Substitutions in a nanobody against a Dethiosulfovibrio protein

The target is a dinitrogenase iron-molybdenum cofactor biosynthesis protein from Dethiosulfovibrio, or possibly one domain of it.

Target sequence: MKIAFPVENGLICPHFGHAPEFVFVEIKDGVQGKRETETPPKHEPGVLPRWLKENGTDVLVSGGLGSRASEILVSQGIQVITGVTGPIDQAIAKLIDGELKGTGSLCSHDHGDCDH

Starting nanobody, numbered sequentially along the chain: QVQLQESGGGLVQAGGSLRLSCAASGRTEFLNSMGWFRQAPGKEREFVAAINLLKGTTKYVDSVKGRFTISRDNSKNTVYLEMNSLKPEDTAVYYCGAALLGSGGGYDPSDIAYWGQGTQVTVSS

Predicted complex (target, then binder):
Amino acid sequence: MKIAFPVENGLICPHFGHAPEFVFVEIKDGVQGKRETETPPKHEPGVLPRWLKENGTDVLVSGGLGSRASEILVSQGIQVITGVTGPIDQAIAKLIDGELKGTGSLCSHDHGDCDH
Amino acid sequence: QVQLQESGGGLVQAGGSLRLSCAASGRTEFLNSMGWFRQAPGKEREFVAAINLLKGTTKYVDSVKGRFTISRDNSKNTVYLEMNSLKPEDTAVYYCGAALLGSGGGYDPSDIAYWGQGTQVTVSS
Repeated sequence: MKIAFPVENGLICPHFGHAPEFVFVEIKDGVQGKRETETPPKHEPGVLPRWLKENGTDVLVSGGLGSRASEILVSQGIQVITGVTGPIDQAIAKLIDGELKGTGSLCSHDHGDCDH
Repeated sequence: QVQLQESGGGLVQAGGSLRLSCAASGRTEFLNSMGWFRQAPGKEREFVAAINLLKGTTKYVDSVKGRFTISRDNSKNTVYLEMNSLKPEDTAVYYCGAALLGSGGGYDPSDIAYWGQGTQVTVSS
């Protein structure tokens, strides 16, 4: 299983489409494997979801995500976890322990911040 | 989506044993945990036991510790609840529940993404 995190300064980004980096973590049988940091392509409609799919992403963990981006990711077979904040290392540890809990999407249609 | 099918409920005398099964089918690859909840008449659905599908770690409500054992098969698509030393207060409808990755450990009914139909357990004195 390969998990993607949008990251800035060691923190999970609240804005999926504005993240300067993505961290990819492989997890198999509750054990952390390979961890890589990649610079995402420029943010354009549909580009990030396709790039995540091409990187073999199974799960995206983000602070926020718009409904349209979520629909595209889910249509590609990518599980989406939203409302996760704070240091990425804490989120990875909780994911491995089976205790990671997101609050759901932080984005609302009134904000417009999550989908770019 | 995920479908959950429980079996193994029934009527048993106090001090007896039952084994419940829950089989998961569909898109099970993103499940984090499976577990058991129960609801007695006039009460809220309460957590009984859960097993993490990645690490196999378990958690129990205090009232069933030492009497109930949750386990899973090698496929990780079926979980069991072995209930021993049953008491009349264990009488309830037992529901299988499954939580997705990112929904926590699956200890709260509000965090459960998929529910079974329930199976009745009745413990007579």

All structures and binding changes here are computed predictions, not measurements.

Step 1. The binder's F30, in CDR1, rests against target D58, V59 and Q79. Would F30→N change predicted binding?

Prediction: Yes, it binds more weakly. Asparagine keeps only the contact with Q79, probably because a small polar amide cannot cover the surface that the ring does. F30 stays.

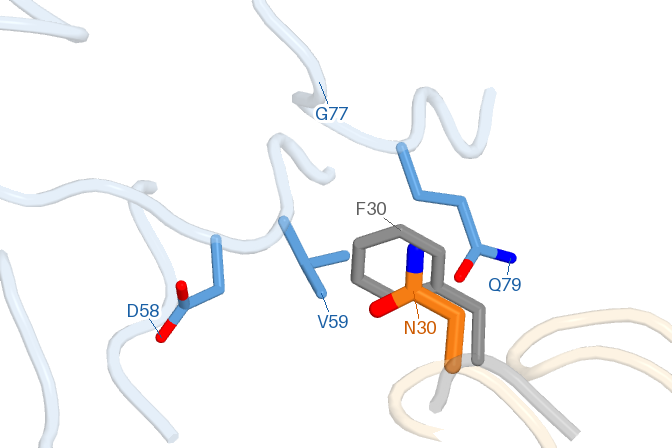
F30→N near target D58, V59, G77 and Q79, with the old side chain gray, the new one orange and target residues blue. In every panel, a dashed line is a polar contact in that particular model; the text counts only contacts that most of the models share.

Step 2. In CDR3, the binder's D111 forms a salt bridge with target K101. Does D111→N improve or worsen modelled binding?

Prediction: Neither; it looks neutral. Asparagine hydrogen-bonds to K101, suggesting that a neutral group of similar shape can serve. Binder N52 gains hydrogen bonds to the backbone of target I96 and D97, perhaps offsetting binder Y107's loss of contact with target E99. D111 is retained.

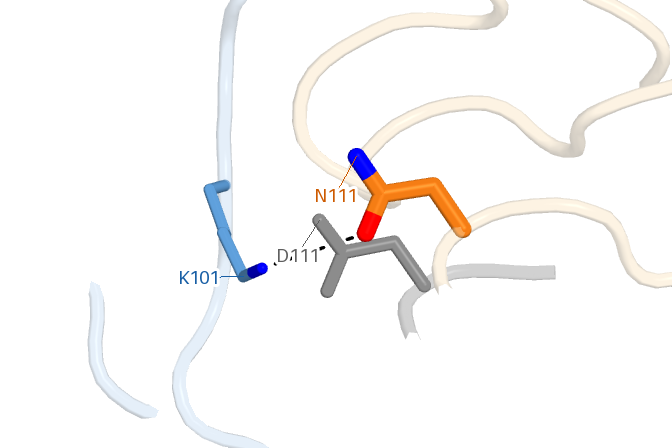
D111→N beside target K101.

Step 3. Does F30→H, replacing the binder ring that lies against target D58, V59 and Q79, gain or lose predicted affinity?

Prediction: It loses affinity. Histidine touches Q79 and hydrogen-bonds to the backbone of target G77, while the backbone of binder L101 bonds to Q79. These polar links apparently do not make up for leaving D58 and V59. Phenylalanine remains.

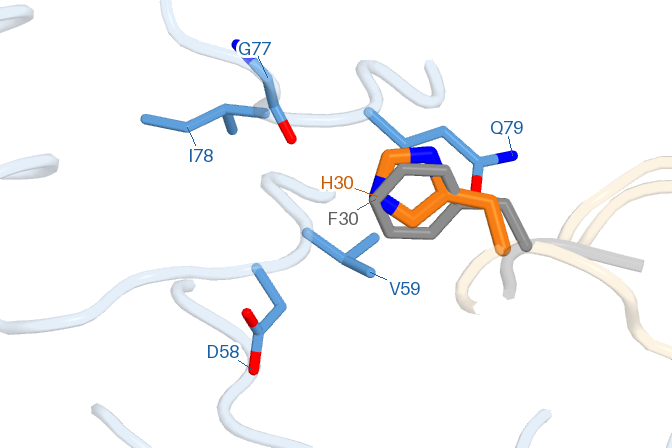
F30→H near target D58, V59, G77 and Q79.

Step 4. The binder's N32, in CDR1, sits against target G98 and hydrogen-bonds to its backbone. Binder G102, in CDR3, pairs backbone to backbone with the target's own G102. Does N32→Y/G102→H make the modelled association less stable?

Prediction: Yes, much less stable. No reliable bound arrangement emerges, so there are no new contacts to interpret. Bulky rings may crowd these close approaches to the target backbone, but neither substitution can be singled out. Both are dropped.

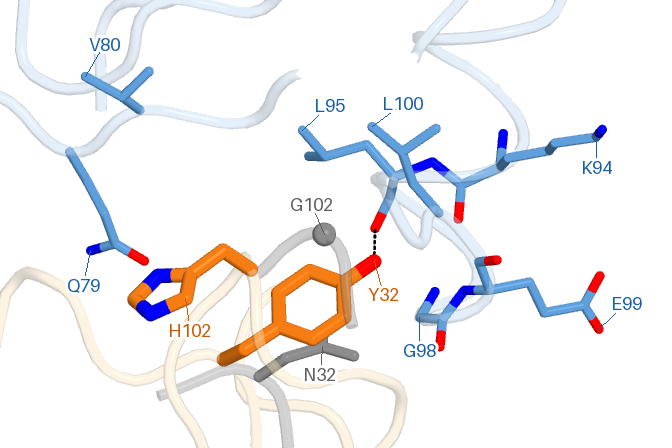
N32→Y/G102→H, with target Q79, L95, G98, E99 and L100 among the residues drawn.

Step 5. The binder's A113, in CDR3, has no lasting contact with the target. Is the A113→D variant expected to bind worse?

Prediction: No, better. Aspartate makes no lasting contact either, so the contacts do not explain the gain; an effect on loop shape or overall charge is possible. A113→D enters the working design.

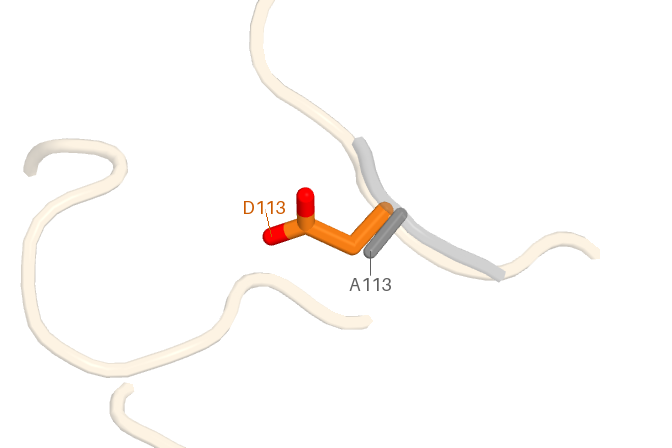
A113→D, with no target residue close enough to draw.

Step 6. The binder's L101, in CDR3, leans on target M1. True or false: L101→P would boost predicted affinity?

Prediction: False; affinity falls sharply. Proline leaves M1 and makes a backbone hydrogen bond to target Q79. Binder F30 loses target V59 and Q79, and binder N32 loses its bond to target G98. New contacts from binder R27, N52 and L54 evidently do not compensate. Proline's rigid ring probably reshapes the loop and unsettles CDR1 as well. L101 stays.

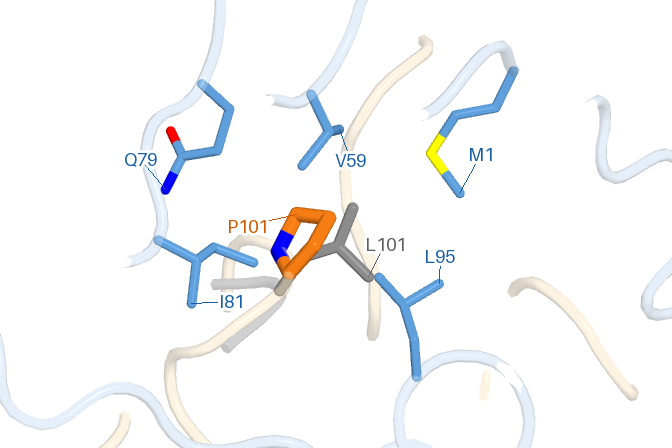
L101→P near target M1, V59, Q79, I81 and L95.

Step 7. The binder's G104, in CDR3, makes a backbone hydrogen bond with the backbone of target L100. Would G104→F bind any differently from the working design in the model?

Prediction: Yes, far more weakly. The bond disappears, the ring only grazes target G98 and E99, and binder Y107 loses E99, although CDR2 gains hydrogen bonds to the target backbone. Glycine's smallness and flexibility probably let CDR3 lie close along this target loop, and it is kept.

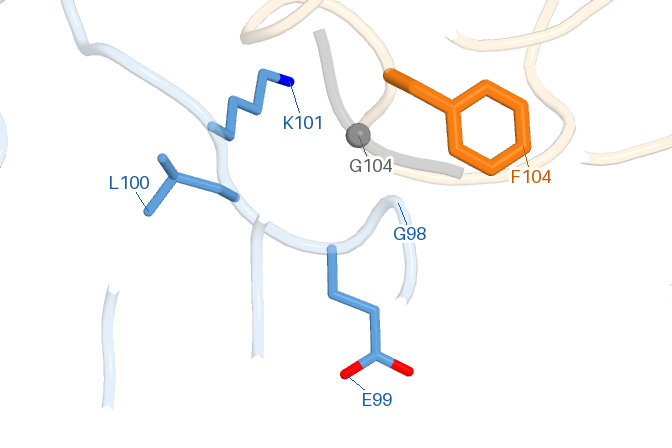
G104→F beside target G98, E99, L100 and K101.

Step 8. Does F30→L, at the binder position covering target D58, V59 and Q79, improve or worsen predicted binding?

Prediction: It worsens it. Leucine reaches only Q79, which also gains a hydrogen bond with the backbone of binder L101. Asparagine, histidine and leucine all lose D58 and V59, so hydrophobicity or a ring alone seems insufficient, and phenylalanine's reach probably matters. F30 is retained.

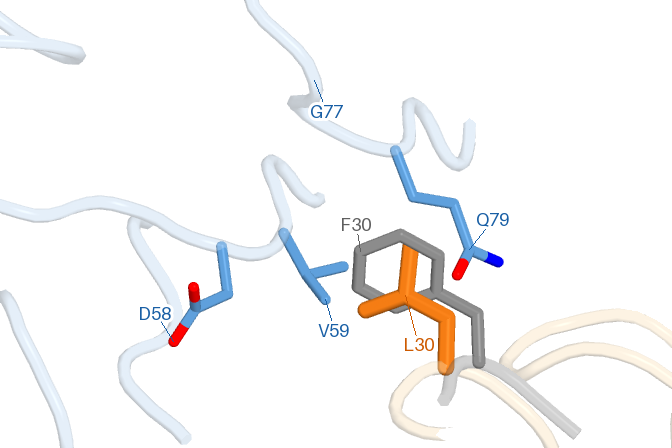
F30→L near target D58, V59, G77 and Q79.

Step 9. In CDR2, the binder's K55 forms a salt bridge with D97 on a target helix. Does the K55→Y variant gain or lose computed affinity?

Prediction: It loses a great deal. Tyrosine settles against target G30 and I96, while binder L101 shifts from target M1 to V59. The likely cost is the lost charge pair, which an uncharged ring cannot replace. K55 stays.

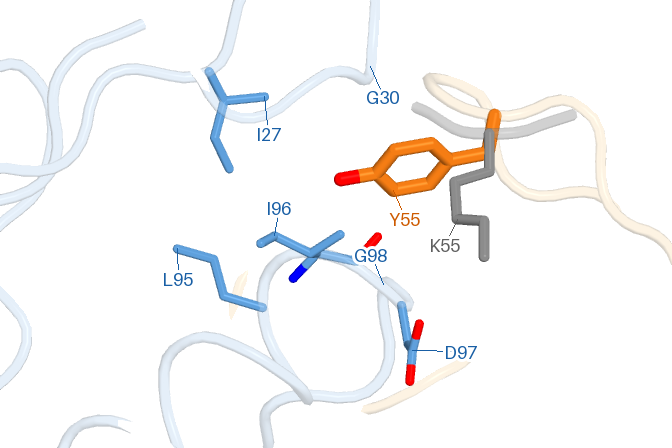
K55→Y near target G30, I96 and D97.

Step 10. The binder's D111 lies against target K101 and pairs with its charge. Does D111→Q destabilize the predicted complex?

Prediction: Yes, association becomes less stable. Glutamine holds no lasting contact with the target. Since asparagine was tolerated, lost charge alone is an unlikely explanation; the longer side chain may place its amide poorly for K101. Aspartate remains.

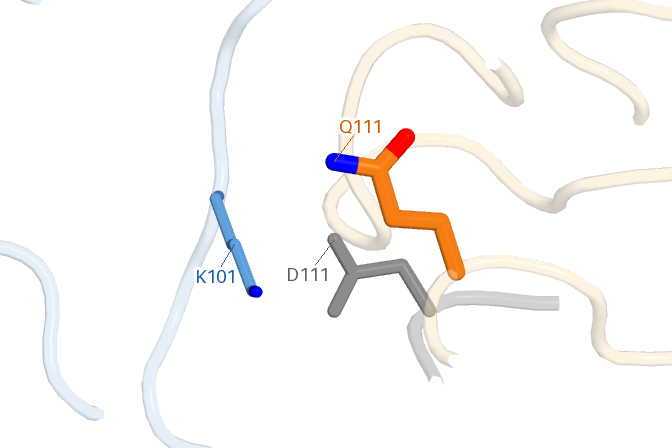
D111→Q beside target K101.

Step 11. The binder's N52, in CDR2, only brushes target D97 and G98. Is N52→I expected to bind the target worse?

Prediction: No, better. Isoleucine fits against G98, and nearby binder L54 gains contact with target D29 and G30. Glycine leaves its backbone exposed, and a branched nonpolar side chain may cover that surface more snugly than an amide. N52→I joins A113→D in the working design.

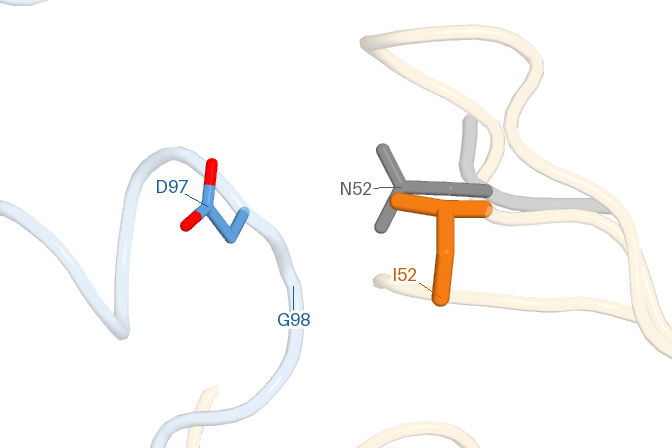
N52→I beside target D97 and G98.

Step 12. The binder's D108, in CDR3, makes no persistent target contact. True or false: D108→E would raise modelled affinity?

Prediction: False; affinity stays about level. Glutamate keeps the charge and likewise finds no partner on the target, which probably explains the indifference. D108 is kept.

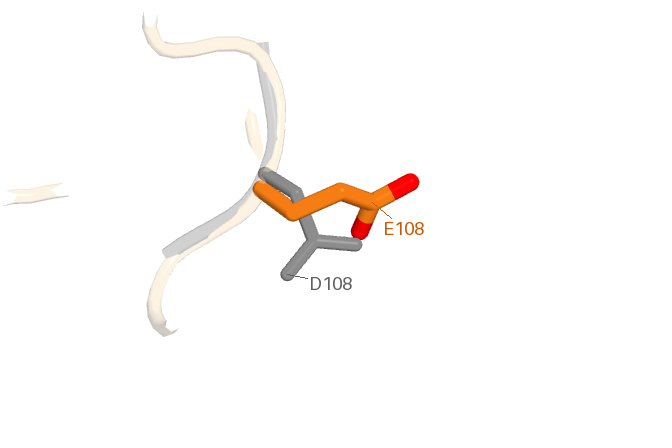
D108→E, with no target residue within drawing range.

Step 13. The binder's R27, in CDR1, lightly touches target G77, and binder L100, in CDR3, grazes target Q79. Would R27→Q/L100→Y alter predicted binding?

Prediction: Yes, it binds more weakly. Glutamine has no lasting contact, tyrosine still only grazes Q79, and binder L54 loses target D29 and G30. That loss in CDR2 suggests a shift in how the binder sits, though either substitution could be responsible. Neither is kept.

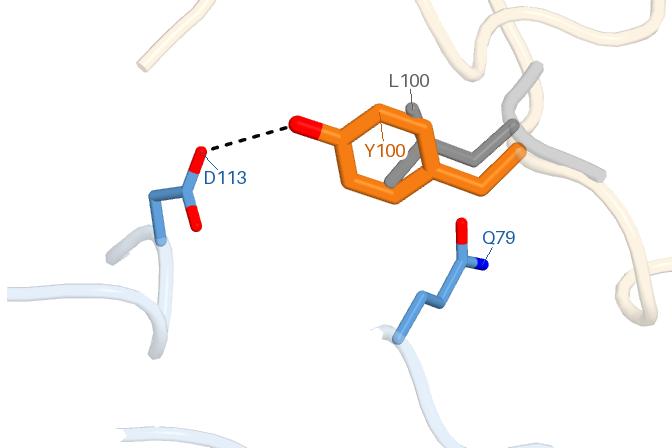
L100→Y near target Q79 and D113.

Step 14. The binder's L53 and T57, both in CDR2, have no stable contact with the target. Does L53→G/T57→S improve or worsen computed binding?

Prediction: It improves it. G53 skims target L95 through G98, while S57 stays out of contact. Binder L54 trades its packing against target D29 and G30 for I27 and L95, and makes a backbone hydrogen bond with G30. Glycine may free the loop to seat L54 among these hydrophobic residues, but the substitutions are not tested separately. Both enter the working design.

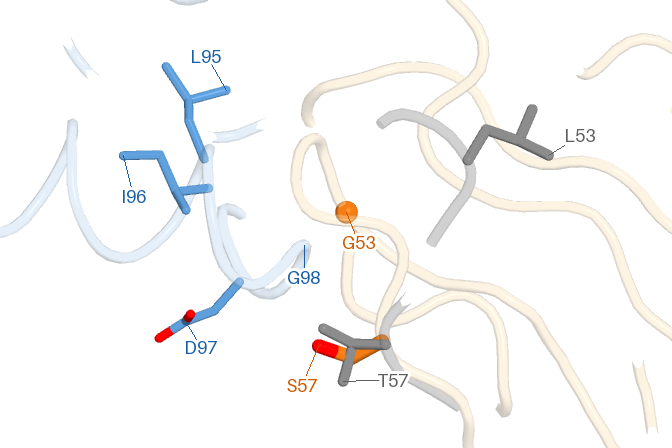
L53→G/T57→S near target L95, I96, D97 and G98, with the old binder laid onto the new pose.

Step 15. Binder F30 still covers target D58, V59 and Q79. Binder L54 now nestles among target M1, I27, L95 and I96, with backbone hydrogen bonds to G30, L95 and I96. Does F30→M/L54→V gain or lose predicted affinity?

Prediction: It loses heavily. Methionine preserves the contacts of F30, but valine touches only target D29 and G30. Binder K55 also loses its backbone bond to target I96 and its packing against I96 and D97. This points toward valine being too short for the hydrophobic site, although a cost from methionine cannot be excluded. Both are dropped.

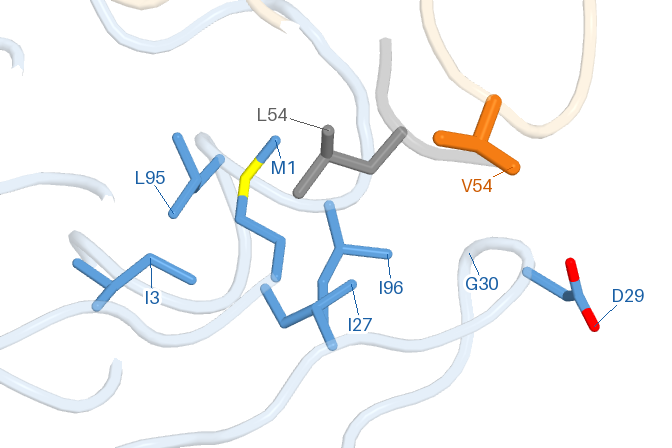
L54→V near target M1, I27, D29, G30, L95 and I96.

Step 16. The binder's S103, in CDR3, makes only glancing contact with target L100 and K101. Does S103→R make the modelled association less stable?

Prediction: No, stability is about the same. Arginine touches the same residues just as lightly, probably pointing toward solvent. Binder G105 gains a backbone hydrogen bond with target G98, without clear benefit. S103 stays.

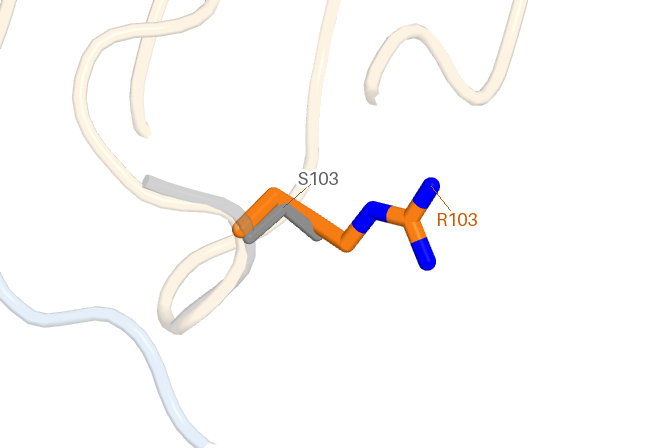
S103→R, with no target residue near enough to be drawn.

The best design overall comes from step 14 and carries N52→I/L53→G/T57→S/A113→D. It is predicted to bind far better than the starting nanobody, with a confidently modelled interface.

Final sequence: QVQLQESGGGLVQAGGSLRLSCAASGRTEFLNSMGWFRQAPGKEREFVAAIIGLKGSTKYVDSVKGRFTISRDNSKNTVYLEMNSLKPEDTAVYYCGAALLGSGGGYDPSDIDYWGQGTQVTVSS

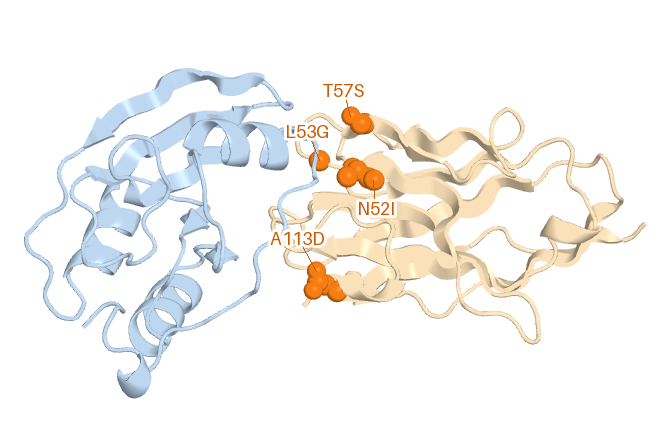
The final complex, with the target pale blue, the binder pale orange and side chains that differ from the start as orange spheres.

Against this target, the predictions favor well-fitted hydrophobic side chains at the binder's main packing positions: F30 across target D58, V59 and Q79, I52 against target G98, L54 among target M1, I27, L95 and I96, and L101 on target M1. The deeper seating of L54 comes with G53 and S57 together, and D113 helps without an evident contact.

They also favor a positive charge at binder position 55 for target D97, and a short side chain, aspartate or asparagine, at 111 for target K101. Binder N32, G102 and G104 hydrogen-bond to the backbone of the target loop from G98 to G102, where small residues appear to suit best. Binder Y107 meets target E99 and framework K76 pairs with target D29, though neither is tested directly.

The predictions argue against asparagine, histidine or leucine at binder position 30, tyrosine at 55, proline at 101, a bulky ring at 104 and glutamine at 111. The pairs N32→Y/G102→H, R27→Q/L100→Y and F30→M/L54→V are also best avoided, while the substitutions tried at 103 and 108 make little predicted difference.